The target, a type II toxin-antitoxin system RelE/ParE family toxin from Pseudomonadota: MTYRLTFSDRARTQWNKLDAVVRGQFQKVLARRIEEPHVPAARLPGRWPGPRYKIKLKSPGFRLVYEVRDEQVLIIVVAVGHRDSVYDEI

The starting design, a minibinder of 93 residues: NIFNKIDPPPFVTLLNIAARTQAVRANPKKYKLFKKALKKYGVTEKQVDKLVKEFLKILKSKIIGDAKYAKVVKKNPDLVKKLYKVFSEPFSQ

The site on the target combines a strand, running from Arg4 to Phe7, with a helical surface stretching from Arg12 to Glu35. Hydrophobic residues such as Leu5, Ala31 and Ile34 lie alongside polar and charged ones such as Arg23, Gln27 and Lys28. Every structure and outcome here is a computed prediction, untested by experiment. Each round makes one mutation in the template, the best design so far.

Q: Binder Gln22, in helix 1, only grazes target Thr2 and Glu35. What does Q22K do?

A: The variant is predicted to bind better and becomes the template. Lys22 makes only light contact with target Glu35, but a positive charge near that carboxylate probably helps.

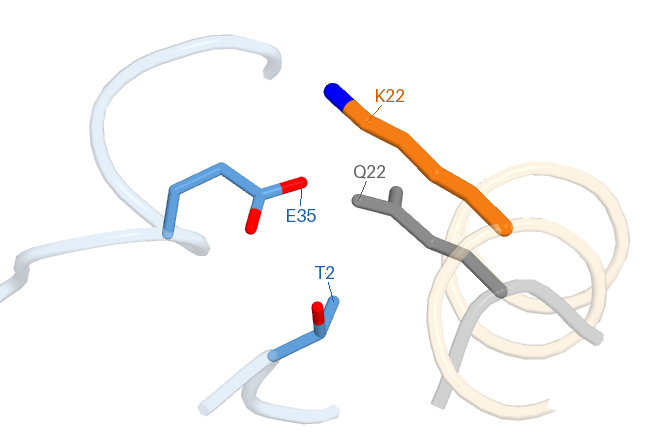
Q22K near target Thr2 and Glu35, with the old side chain gray, the new one orange and target residues blue. Here and below, any dashes link polar atoms that lie close in one sampled model; some don't hold up in repeat predictions, and the text doesn't count them.

Q: In a binder loop, Ile64 rests against target Gly24. How does the polar replacement I64N fare?

A: Predicted binding is about the same, so the template stays. Asn64 lies against target Ala20 instead, apparently trading one small contact for another of similar worth.

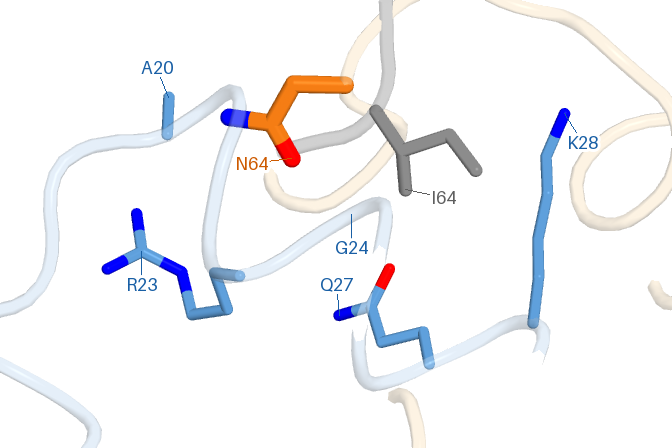
I64N with target Ala20, Arg23, Gly24, Gln27 and Lys28.

Q: Binder Val12, in helix 1, sits on target Leu5 and Phe7. What happens when V12I adds a carbon?

A: This design is predicted to bind worse, and valine is kept. Isoleucine meets the same two residues, which suggests that the extra bulk fits awkwardly and reaches nothing new.

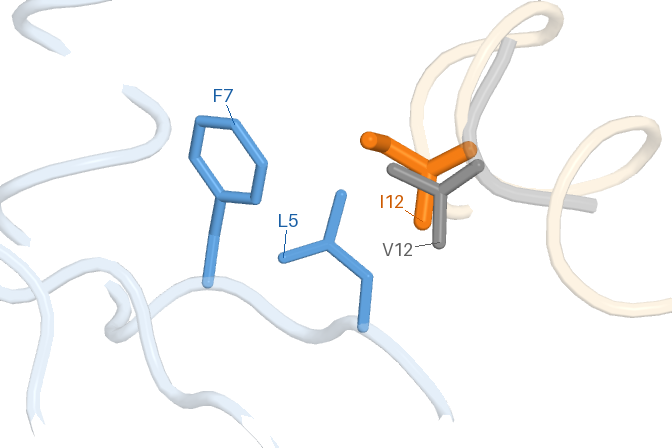
V12I beside target Leu5 and Phe7.

Q: The binder loop still has Ile64 against target Gly24. What about I64P?

A: With proline, the design is predicted to bind better, and the mutation is carried forward. Pro64 nestles against target Ala20 and Val21. Replacing the branched isoleucine may let the loop settle more comfortably on this helix.

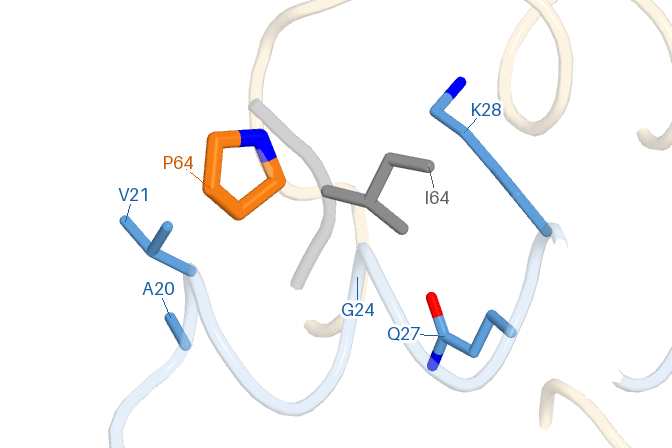
I64P among target Ala20, Val21 and Gly24.

Q: Binder Asp66, in helix 4, forms a salt bridge with target Arg23 and a hydrogen bond to Gln27. Does D66E, which keeps the charge, make a difference?

A: It is predicted to bind worse and is set aside. Glu66 retains the hydrogen bond and still touches target Arg23, but the salt bridge is gone. The longer side chain probably carries its charge out of position.

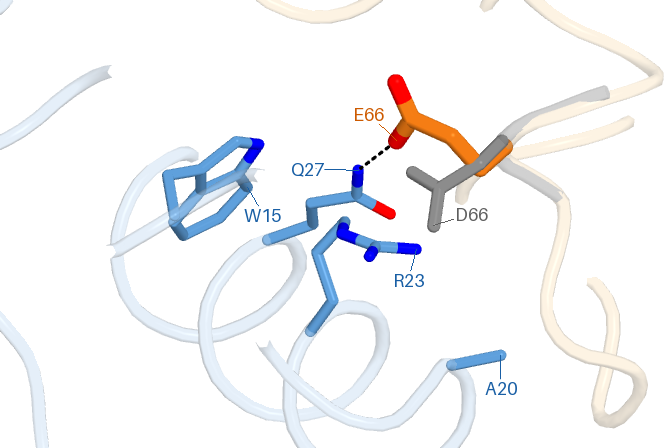
D66E with target Trp15, Ala20, Arg23 and Gln27.

Q: Binder Pro9, in the loop before helix 1, leans on target Arg12 and Trp15. What follows from P9N?

A: The variant is predicted to bind far better and takes over as the template. Asn9 itself hardly meets either residue, but its neighbors rearrange. Binder Asp7 gains a salt bridge with target Arg12, binder Pro8 replaces Ile6 against that arginine, and binder Ile2 reaches target Arg4. Removing proline's backbone constraint may free the loop to make these contacts.

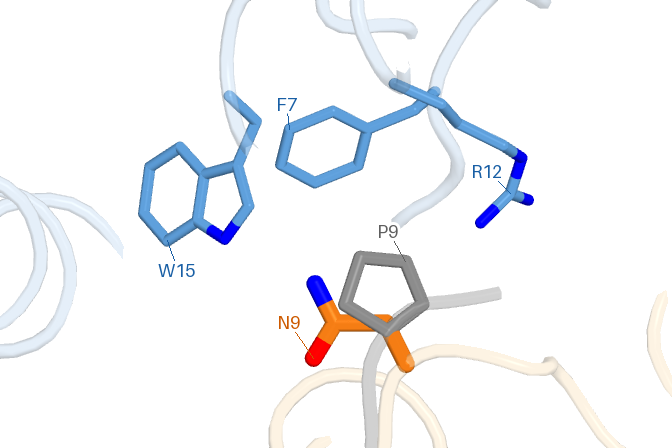
P9N near target Phe7, Arg12 and Trp15.

Q: Binder Tyr84, in helix 5, has no consistent contact with the target. What comes of removing its hydroxyl with Y84F?

A: Predicted binding is essentially unchanged, and tyrosine stays. Phe84 also lies away from the target, and a few shifted contacts around target Arg4 and Leu74 seem to have no net effect.

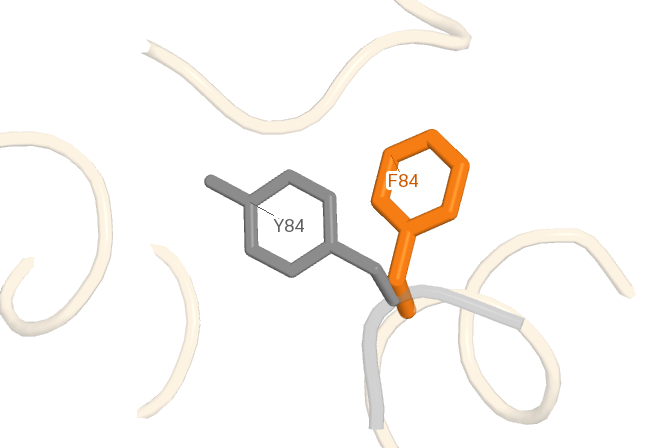
Y84F, with no target residue close enough to draw.

Q: Binder Pro64 lies against target Ala20 and Val21. How does the loop take P64G, which swaps rigidity for flexibility?

A: The two are predicted to bind about equally, so proline remains. Gly64 only skims the target, but binder Gly65 gains backbone hydrogen bonds to target Ala20 and Gln27. Binder Asp66 gains a hydrogen bond to target Trp15 while losing its packing against Arg23. The new bonds may offset the lost packing, and rigidity alone seems not to explain proline's advantage over isoleucine.

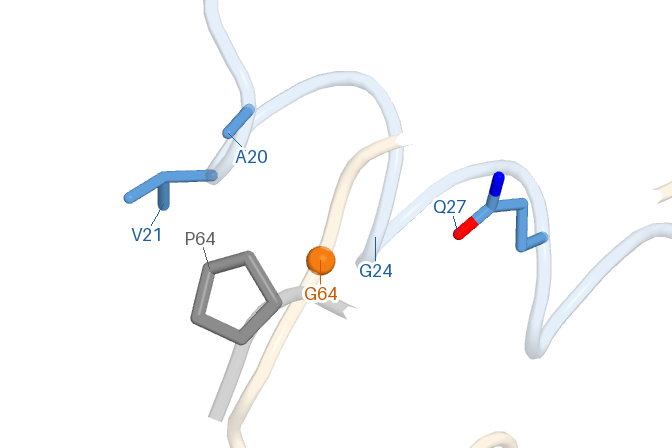
P64G with target Ala20, Val21, Gly24 and Gln27.

Q: Binder Pro8, in the N-terminal loop, presses against target Arg12. What is the effect of P8V?

A: Valine is predicted to bind far worse, so the template keeps Pro8. Val8 scarcely reaches the arginine. Farther off, binder Asp66 loses its packing against target Arg23, while binder Tyr69 gains contact and a hydrogen bond with target Gln27. The proline ring probably both shapes the loop and gives target Arg12 a surface to lie on.

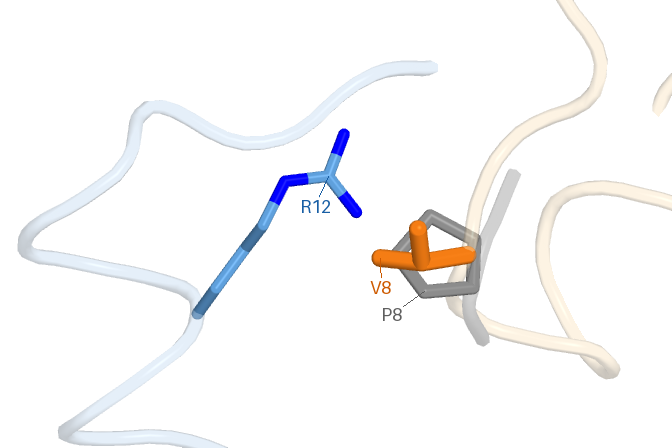
P8V beside target Arg12.

Q: Binder Val72, in helix 4, makes no lasting contact with the target. What does V72L bring?

A: The design is predicted to bind better, and Leu72 joins the template. Leucine also stays off the target, so the contacts do not explain the gain. Improved packing within the binder is one possibility.

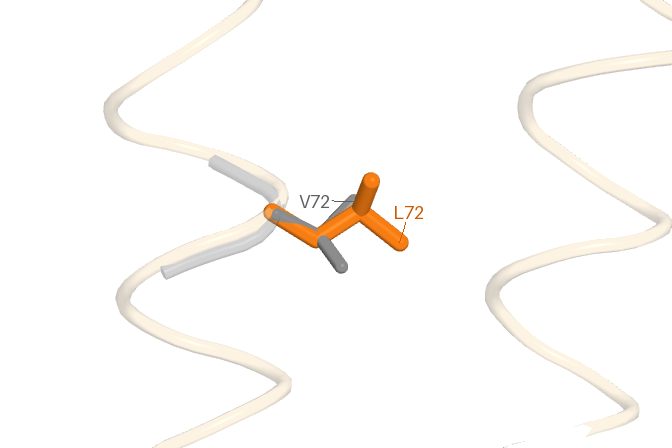
V72L, with no target residue near enough to show.

Q: Binder Leu59, in helix 3, lies across target Gln27, Lys28 and Ala31, and its backbone hydrogen bonds to that lysine. How does an acid do here, in L59E?

A: It is predicted to bind worse, and leucine stays. Glu59 keeps the backbone bond and the contact with target Ala31, but loses the other packing and forms no salt bridge with Lys28. Nonpolar coverage seems more useful here than an opposite charge.

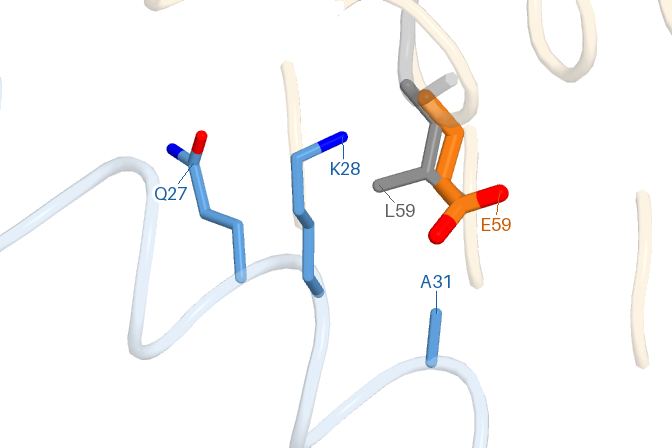
L59E against target Gln27, Lys28 and Ala31.

Q: Binder Asn9 just brushes target Arg12 and Trp15. What happens when N9H puts a ring in this loop?

A: The result is predicted to bind worse, leaving Asn9 in place. His9 rests on both residues and hydrogen bonds to the target's Arg12 and Asn16, so the contacts do not account for the loss. Perhaps the loop's shape matters more at this position than direct contact does.

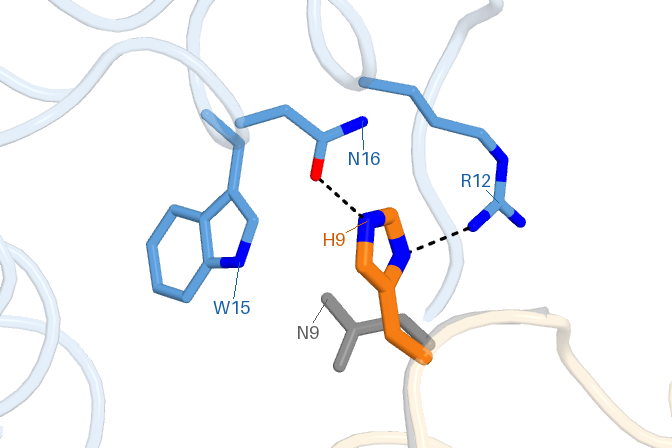
N9H with target Arg12, Trp15 and Asn16.

Q: Binder Val12 still sits on target Leu5 and Phe7. What if V12A makes it smaller?

A: Trimmed to alanine, the design is predicted to bind far worse and is dropped. Ala12 reaches target Leu5 but no longer Phe7. Nearby binder residues gain contacts along the strand, while binder Arg20 and Gln93 lose contacts with target Arg4. Since isoleucine also fares worse, the space appears closely matched to valine.

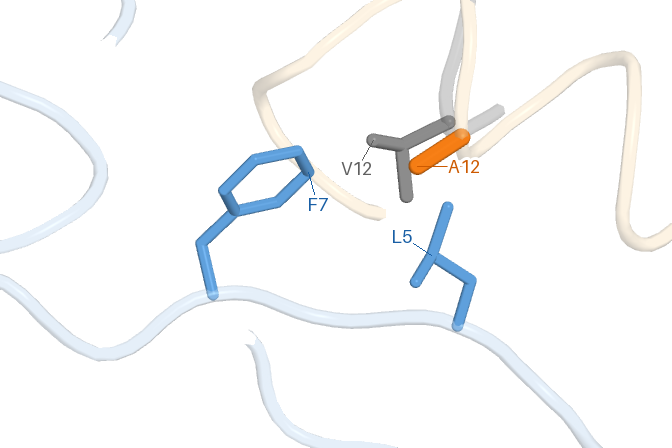
V12A beside target Leu5 and Phe7.

Q: Binder Asp66 pairs with target Arg23 and hydrogen bonds to Gln27. How does the hydrophobic replacement D66L compare?

A: It is predicted to bind far worse, so aspartate is retained. Leu66 touches target Arg23 but can make neither polar interaction. Binder Pro64 also slides from target Ala20 and Val21 to Gly24, and binder Leu59 loses its backbone bond. Together with the glutamate result, this suggests a need for a short, precisely placed acid.

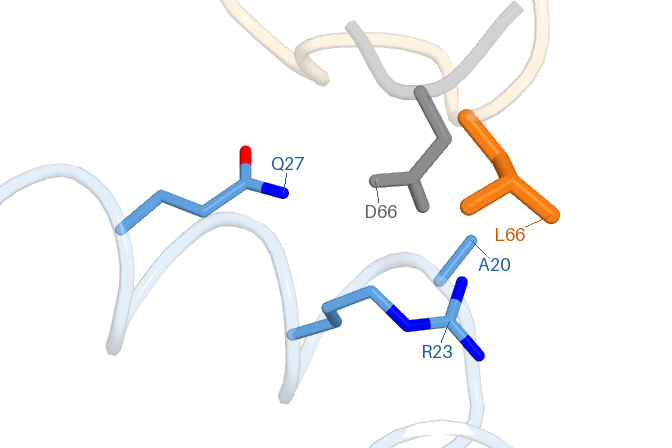
D66L near target Ala20, Arg23 and Gln27.

Q: Binder Leu15, in helix 1, contacts target Leu5, Ala31 and Ile34. Where does L15V leave the design?

A: The variant is predicted to bind worse and is not kept. Val15 reaches only target Leu5, and binder Leu59 loses its backbone bond to target Lys28. Valine is probably too short to span the gap from strand to helix.

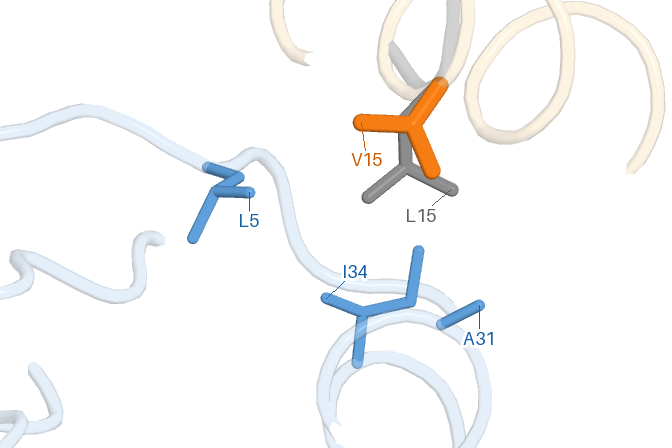
L15V with target Leu5, Ala31 and Ile34.

Q: Binder Leu59 covers target Gln27, Lys28 and Ala31. What does a neutral polar side chain do, in L59Q?

A: This design is predicted to bind worse, so the template stands. Gln59 makes only glancing contact with those residues. Because both glutamine and glutamate fall short, lost hydrophobic packing is a likelier cause than charge alone.

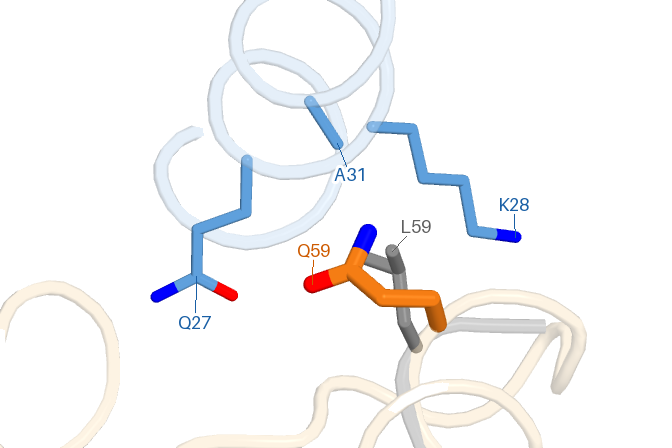
L59Q against target Gln27, Lys28 and Ala31.

The best design of the series carries P9N, Q22K, I64P and V72L. It is predicted to bind far better than the start, and its interface is modelled with confidence.

Its sequence: NIFNKIDPNPFVTLLNIAARTKAVRANPKKYKLFKKALKKYGVTEKQVDKLVKEFLKILKSKIPGDAKYAKLVKKNPDLVKKLYKVFSEPFSQ

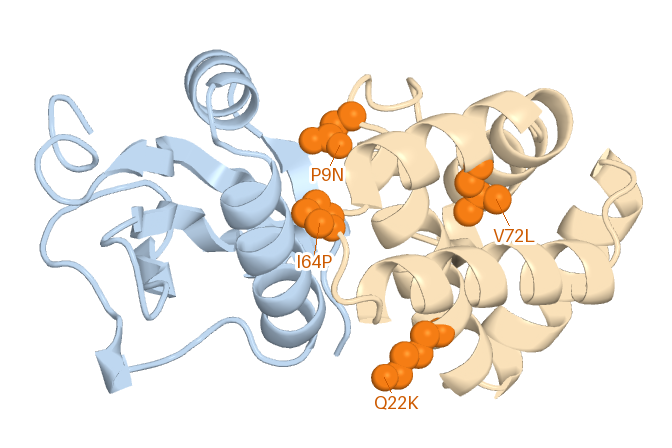
The whole final complex, with the target pale blue, the binder pale orange and side chains that differ from the start as orange spheres.

The predictions favor a closely fitted hydrophobic center: binder Val12 on target Leu5 and Phe7, binder Leu15 reaching from target Leu5 to Ala31 and Ile34, and binder Leu59 along the target helix. Around it they favor complementary charges. In the final model, binder Asp7, Lys22 and Asp66 form salt bridges with target Arg12, Glu35 and Arg23, respectively.

In the binder's loops, the preference is for proline at 8, asparagine at 9, and proline or glycine at 64, while leucine is favored at 72, away from the interface. The changes to avoid are resizing Val12, shortening Leu15, making Leu59 polar, lengthening Asp66 or making it hydrophobic, and putting valine at 8 or proline or histidine at 9.